Designing a nanobody against a Lacticaseibacillus helix-turn-helix protein

How does a binder grip a small helical surface where greasy side chains lie among amides, hydroxyls and charges? It has to cover the nonpolar atoms without stranding polar groups away from water. Our target is a helix-turn-helix domain-containing protein from Lacticaseibacillus, and our binder is a 126-residue nanobody. All the structures and binding changes here are computed, and none is measured.

Target sequence: MAKTIANRDMVIALRRKRGEENTSMNELAKQTGVSVWTLRAILQSTGEKPTRPSTIAKLNKWLYQRV

Starting nanobody: QVQLVESGGGLVQAGGSLRLSCAVSGRSISRLSVGWFRQAPGKEREFVAGIYGRDGSTYVADSAKGRFTISRDNAKNSVYLQMDSLKPEDTALYYCAALLFLDSFRDAVAEMFTYWGQGTQVTVSS

Folding the sequences together gives this model.
């Protein structure tokens, strides 16, 4: 079974851009369409967090306009 | 915006070859993971091959291994799928897709890709 992972580069980019824009966890959840619980787990990870394909797509969409 | 436009599809006899092109605009392909998917009638989109932007390494699905090669031309900001030894089973609509952050093409499913072309039809006659 294939696993989908929010890798280290993605996590680092999320942390940096959230910090640069001073985006709250609630606002990030609204902007990405990803739950606060899932976002907290990803942002606290070291790039090994198993993550749904749809969540990977949502986070990539959010990051594209920022990196 | 990332935009992808596929070309190079057509009708070809079994055993023949085609080269598909994916022209990418809006971002350098050196910063994207770009993959090819295909969809036969009545089936789900299936990963075929991908190329990582950072190092240009490639991954080809088992169904295409030894027959298809993925490559890129950074100057033209384009990705190519060379398809050799074509079989009627390769008949499908071929899509180019991309995303910014990808852990591995080994796990690639269509659901995780954000940017898609409109597709180019490949038809292989026996």
């Amino acid at each position: 079974m294939a696993k989908t992972i929010a890798n280290r580069d993605m996590v680092i980019a999320l942390r940096r851009k959230r910090g640069e824009e001073n985006t709250s966890m609630n606002e990030l959840a609204k902007q990405t369409g990803v739950s606060v619980w899932t976002l907290r787990a990803i942002l606290q990870s070291t790039g090994e967090k198993p993550t749904r394909p749809s969540t990977i797509a949502k986070l990539n969409k959010w990051l594209y306009q920022r990196v | 915006q990332v935009q992808l436009v596929e070309s190079g599809g057509g009708l070809v006899q079994a055993g023949g070859s085609l080269r598909l092109s994916c022209a990418v605009s809006g971002r350098s392909i050196s910063r994207l993971s770009v993959g090819w998917f295909r969809q036969a009638p009545g089936k789900e989109r299936e990963f075929v091959a991908g190329i990582y932007g950072r190092d240009g390494s490639t991954y080809v699905a088992d169904s295409a291994k030894g027959r298809f090669t993925i490559s890129r031309d950074n100057a033209k900001n384009s990705v190519y799928l060379q398809m050799d030894s074509l079989k009627p089973e390769d008949t499908a609509l071929y899509y180019c897709a991309a995303l910014l952050f990808l852990d591995s093409f080994r796990d690639a499913v269509a659901e995780m890709f954000t940017y898609w072309g409109q597709g180019t039809q490949v038809t292989v006659s026996s």

Most of the starting interface comes from the binder's CDR3 loop, with additions from CDR1, CDR2 and the framework. Each round edits the best design so far, which we call the reference.

1. We begin with Y115N in CDR3, where the tyrosine rests against target Y64. Would this variant be predicted to bind better or worse than the reference? Far better, and the edit is carried forward. N115 makes no steady target contact, while neighbouring binder T114 trades a hydrogen bond to the backbone of target A57 for packing against that residue. Perhaps removing the ring lets the loop settle more comfortably, but the contacts do not explain so large a gain.

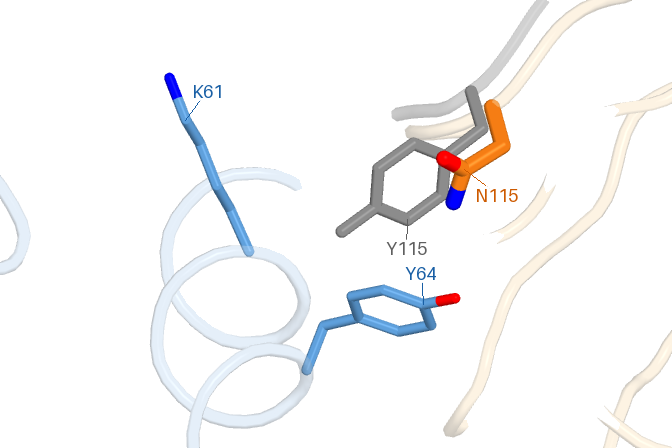
Y115N is shown near target K61 and Y64, with the old side chain gray, the new one orange and the target's residues blue. Each close-up shows one of several predicted models, with close polar atoms joined by dashes; the discussion ignores those that don't recur across predictions.

2. In CDR3, the backbone of L102 hydrogen-bonds to target N7, and D103 lies against target I5 and N7. Say we make L102I and D103H together: is the prediction a gain, a loss, or no real change? A gain, and both edits join the reference. I102 keeps the backbone bond, H103 touches just I5, and binder D107 shifts from target K3 to T4, where it packs and hydrogen-bonds. That attachment may help, but we cannot divide the credit between the edits.

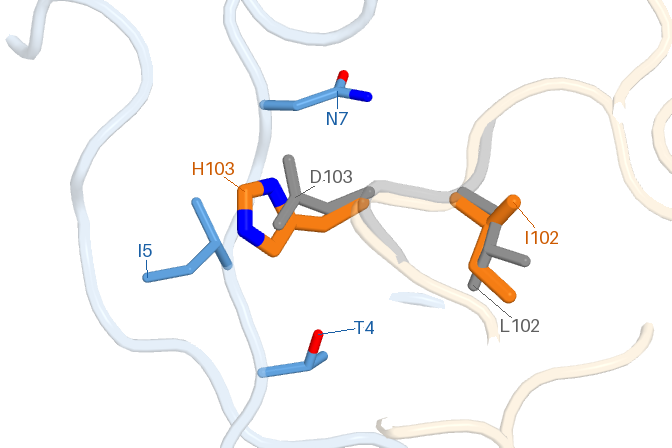
L102I and D103H are shown with target T4, I5 and N7.

3. R27, in CDR1, leans on target Y64 and hydrogen-bonds to the backbone of both Y64 and V67. Does R27Y push the predicted affinity up or down? Neither direction, it seems, so the reference stands. The tyrosine retains only the bond to V67, while the backbone of binder L99 finds Y64 and binder L100 meets V67. These shifts may offset the losses, or the lost contacts may matter little.

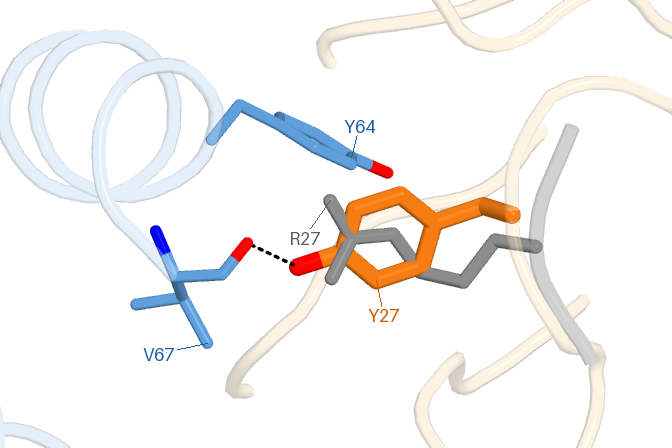
R27Y is shown beside target Y64 and V67.

4. Now take R27W, replacing that same arginine at target Y64 and V67, together with M112Y, replacing a CDR3 methionine that touches target P53. Is this variant predicted to bind more strongly? No, it appears to bind far more weakly, and neither edit is kept. W27 lies against Y64 and V67 without the arginine's hydrogen bonds, and Y112 touches target T4 and P53. The binder backbone from A98 to L100 gains bonds to Y64, but binder D107 stops packing against T4. Added bulk may distort the fit, though either edit could be responsible.

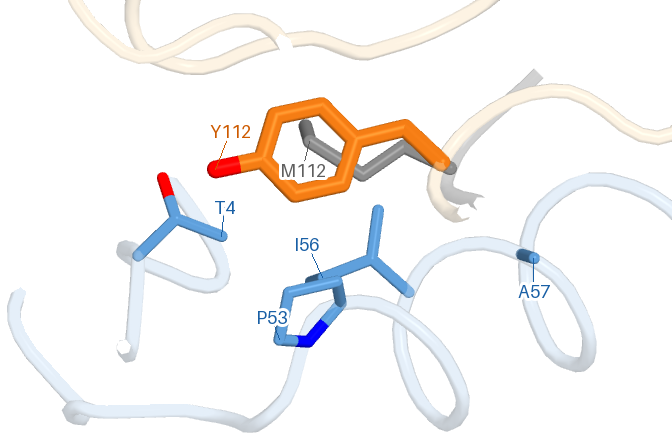
M112Y is shown with target T4, P53, I56 and A57.

5. The ring of F101, in CDR3, sits among target D9, M10, A13 and L63, and its backbone bonds to target N60. Would you expect F101L to be affinity-enhancing, affinity-reducing, or neutral? Strongly affinity-reducing in the prediction, so phenylalanine stays. Leucine keeps D9, M10 and the N60 bond but misses A13 and L63, and binder I102 loses its bond to target N7. Being hydrophobic is apparently insufficient here: the side chain probably has to span both helices.

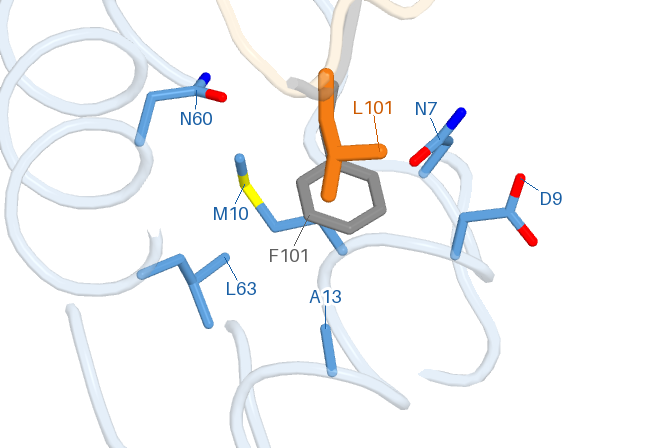
F101L is shown among target N7, D9, M10, A13, N60 and L63.

6. F101V puts a short, branched side chain where the same ring meets target D9, M10, A13 and L63. What is your verdict: a help, a hindrance, or neither? A large hindrance to predicted binding, and we set it aside. Valine also keeps D9, M10 and the bond to target N60 while missing A13 and L63. This time binder I102 retains its bond to target N7, which points to lost reach as the shared problem.

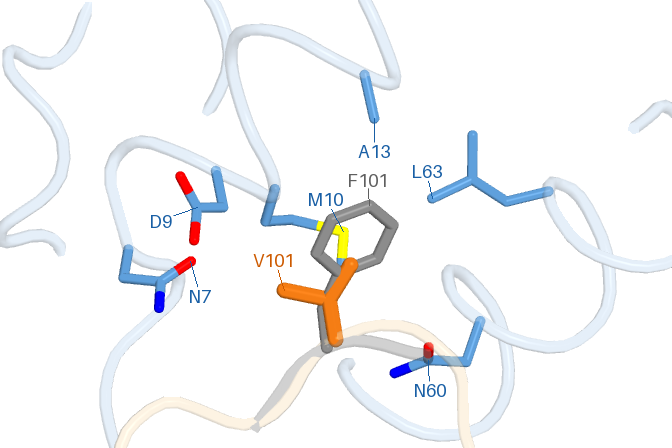
F101V is shown among target N7, D9, M10, A13, N60 and L63.

7. D107G removes the CDR3 side chain that touches and hydrogen-bonds to target T4. Would the modelled variant bind better or worse than the reference? Far worse, so aspartate remains. The variant cannot be placed reliably on the target, leaving no new contacts to interpret. Plausibly, glycine both removes a polar anchor and makes the loop more flexible.

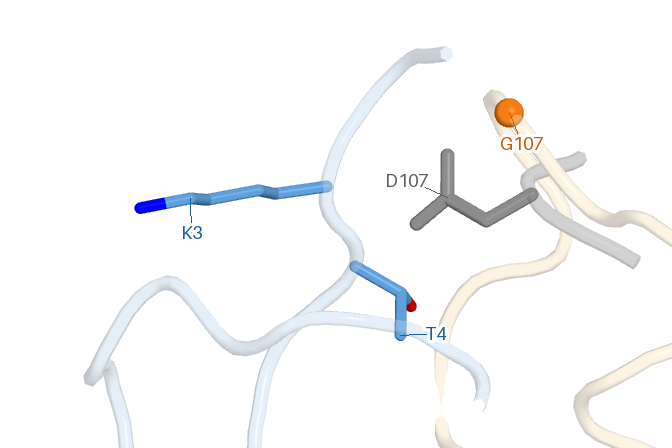
D107G is shown next to target K3 and T4.

8. S33, in CDR1, has no lasting contact with the target. Say we introduce S33N: gain, loss, or no real change in computed binding? A gain, and this becomes the reference. N33 makes no steady contact either. Elsewhere, binder L100 picks up target V67, and binder R27 gives up its bond to the backbone of target Y64. An indirect effect on loop shape is possible, but the contacts leave the cause open.

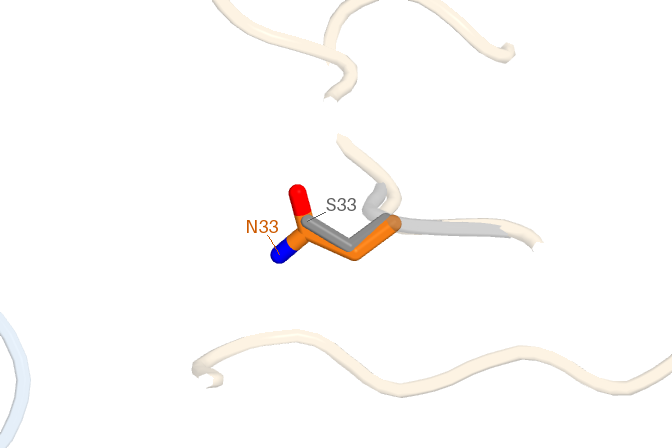
S33N is shown with no target residue close enough to be drawn.

9. In the current reference, binder M112 rests on target T4 and P53. Do you think M112Q moves the predicted affinity up or down? Down, so methionine stays. Glutamine touches target P53 and I56, binder D107 no longer packs against T4, and the salt bridge from R54 in CDR2 to target D9 disappears. A polar amide probably suits this largely nonpolar spot less well than methionine's flexible thioether does.

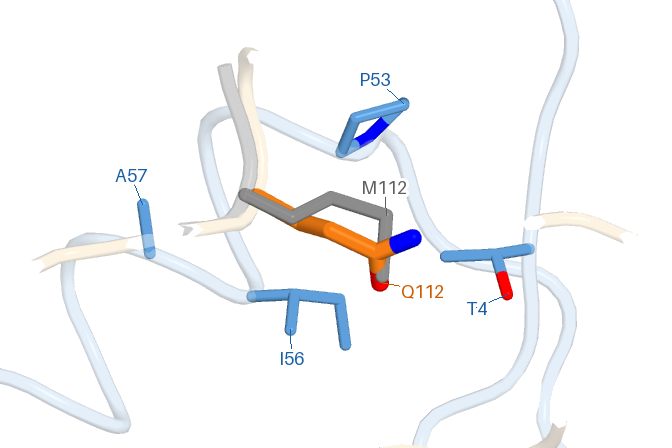
M112Q is shown with target T4, P53, I56 and A57.

10. D107E lengthens the binder's acidic side chain that packs against and bonds to target T4. Is the variant predicted to bind more strongly? No, it appears comparable, and the reference is unchanged. Glutamate makes the same contacts with T4. Set beside the glycine result, this suggests that keeping the attachment matters more than the exact length of the side chain.

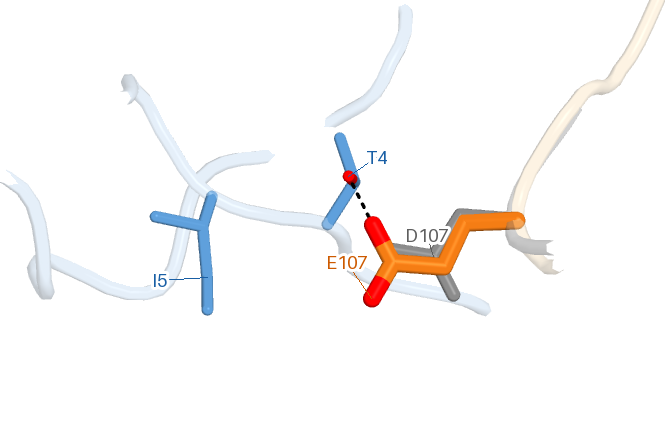
D107E is shown near target T4 and I5.

11. Consider F101P with H103F, replacing the binder's ring at target D9, M10, A13 and L63 and its histidine at target I5. How would you classify the pair: affinity-enhancing, affinity-reducing, or neutral? Severely affinity-reducing, as computed, and both edits are dropped. No dependable bound arrangement emerges. Proline lacks both the aromatic ring and a backbone NH, so it could disrupt the packing and the backbone bond to target N60, but we cannot separate its effect from that of H103F.

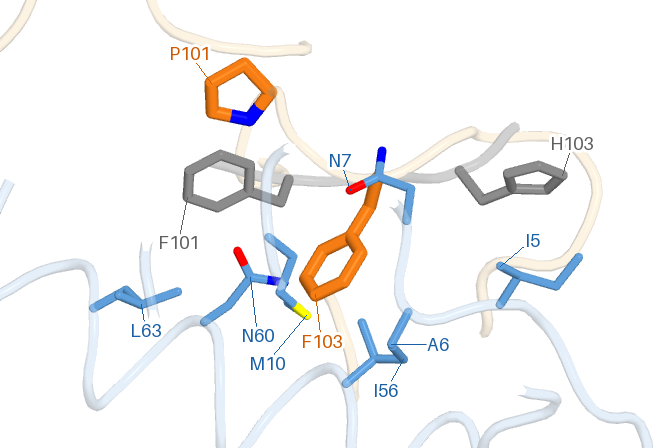
F101P and H103F are laid onto the earlier design's pose, near target I5, N7, M10, I56, N60 and L63.

12. L99, in CDR3, lies against target N60. Is L99G a help, a hindrance, or neither for modelled binding? A major hindrance, so leucine is retained. Glycine has no steady target contact. Binder L100 now packs against N60 and binder R27 against target V67, but the backbone bonds from L100 to N60 and from binder I102 to target N7 are gone, as is the salt bridge from binder R54 to target D9. Such scattered losses suggest that leucine helps hold CDR3 in position.

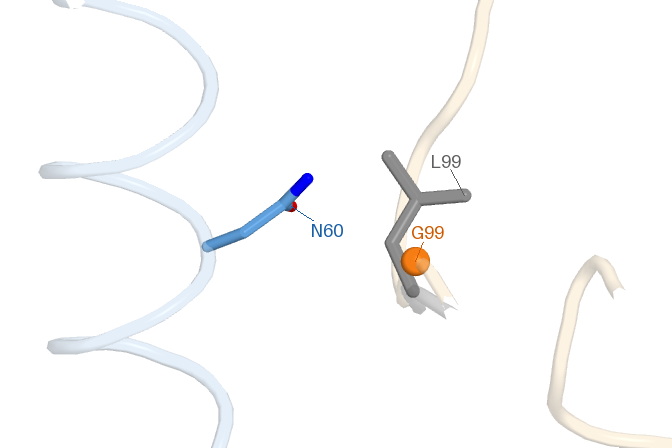
L99G is shown beside target N60.

13. H103N swaps the binder's histidine, which touches target I5, for a small amide. Should we expect better or worse binding than the reference? Neither; the prediction is about the same, and H103 stays. Asparagine touches target I5 and N7, as the original aspartate does. The histidine ring therefore seems dispensable, although we still cannot say whether losing the negative charge contributes to the gain in round 2.

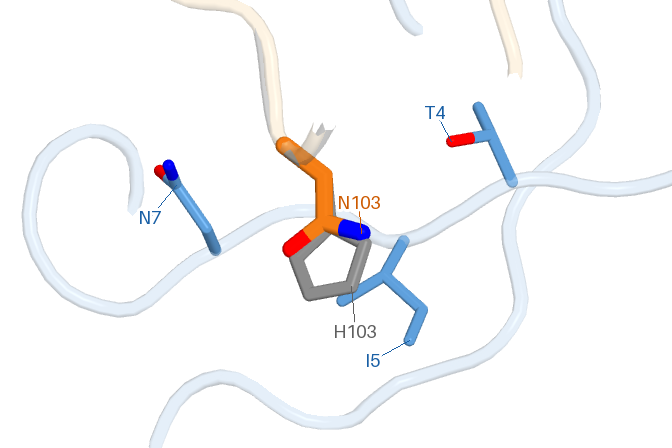
H103N is shown with target T4, I5 and N7.

14. Binder R27 now holds only a hydrogen bond to the backbone of target V67. Suppose we make R27K: a predicted gain, a loss, or no real change? No real change, so arginine remains. Lysine preserves that bond and also leans on target Y64. Arginine, tyrosine and lysine can all donate a hydrogen bond, which may be why they fare alike despite differences in shape and charge.

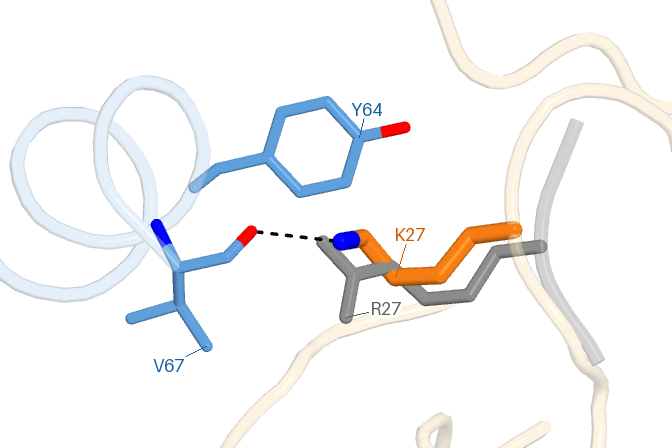
R27K is shown beside target Y64 and V67.

15. F101W enlarges the binder's ring that contacts target D9, M10, A13 and L63. Does that send the computed affinity up or down? Sharply down, and the edit is discarded. Tryptophan keeps those contacts and the backbone bond to target N60, and adds packing against N60 and target V67. Meanwhile, binder L100 loses its hold on L63 and V67. The larger ring seems to crowd out its neighbour, so more contact at one residue need not improve the whole interface.

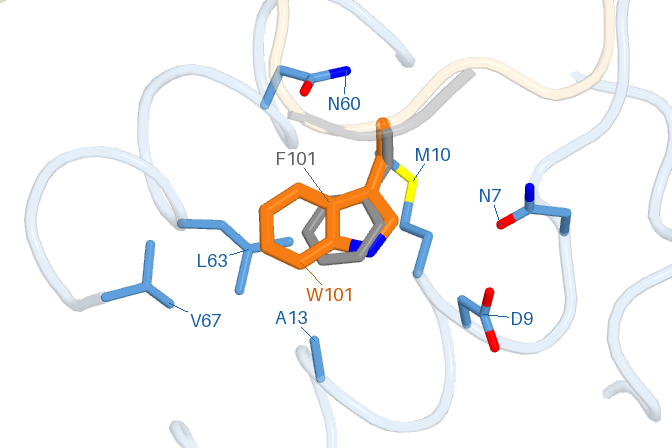
F101W is shown among target N7, D9, M10, A13, N60, L63 and V67.

16. R31L replaces a CDR1 arginine that only grazes target V67. Is stronger binding predicted? No, it appears comparable, and the reference holds. Leucine makes no persistent contact with the target. This position probably lies too near the edge of the interface for either side chain to matter much.

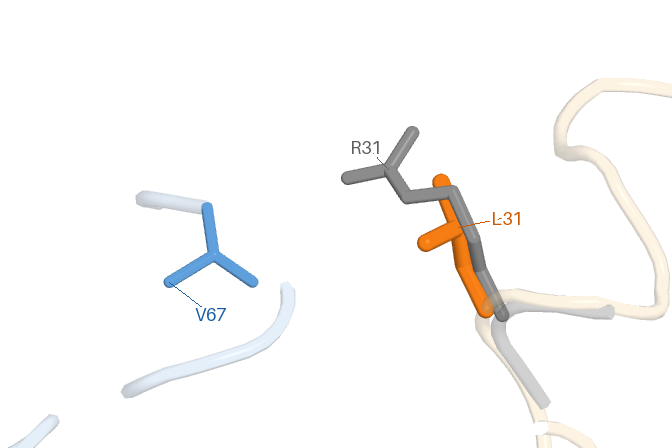
R31L is shown near target V67.

17. L99Q puts a polar side chain in place of the binder's leucine at target N60. Would you call it affinity-enhancing, affinity-reducing, or neutral? It is predicted to be strongly affinity-reducing, and is not adopted. Glutamine still touches N60, and its backbone bonds to target Y64. Binder A98 and L32 also gain contacts with Y64, and binder R27 with target V67. However, framework V2 loses its backbone bond to Y64, and binder T114 leaves target N60 and K61. As with glycine, the effects spread widely, suggesting that leucine's nonpolar bulk organizes its surroundings.

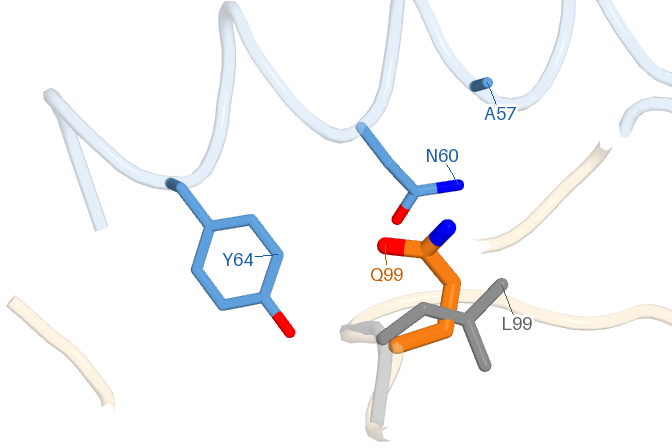
L99Q is shown with target A57, N60 and Y64.

The best design overall is the one from round 8. It carries S33N, L102I, D103H and Y115N, and is predicted to bind far better than the starting nanobody, with a confidently modelled interface.

Final nanobody: QVQLVESGGGLVQAGGSLRLSCAVSGRSISRLNVGWFRQAPGKEREFVAGIYGRDGSTYVADSAKGRFTISRDNAKNSVYLQMDSLKPEDTALYYCAALLFIHSFRDAVAEMFTNWGQGTQVTVSS

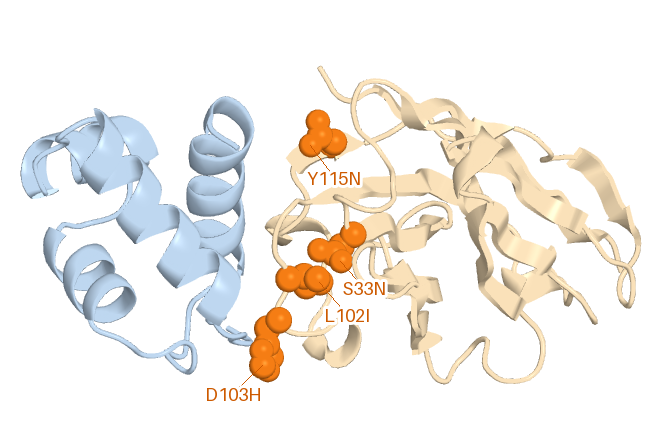
The whole final complex is shown with the target pale blue, the binder pale orange and the side chains that differ from the start as orange spheres.

So what does this target want from a binder? The predictions favor a closely fitted hydrophobic stretch in CDR3: leucine at 99 against target N60, L100 across target L63, Y64 and V67, and phenylalanine at 101 reaching from target D9 and M10 to A13 and L63. The loop's backbone supplies hydrogen bonds to the amides of target N60 and N7. Further along, they favor aspartate or glutamate at 107 to engage target T4, and methionine over glutamine at 112 beside target P53. Binder V2, R54, V109, E111 and T114 complete the modelled interface, although, like L100, they are never edited here.

The edges of the binder allow more freedom, with arginine, lysine or tyrosine at 27, arginine or leucine at 31, and histidine or asparagine at 103. Asparagine is favored at 33 and 115, even without steady target contact. The predictions argue against shrinking or enlarging F101, putting glycine at 99 or 107, putting glutamine at 99 or 112, and pairing tryptophan at 27 with tyrosine at 112.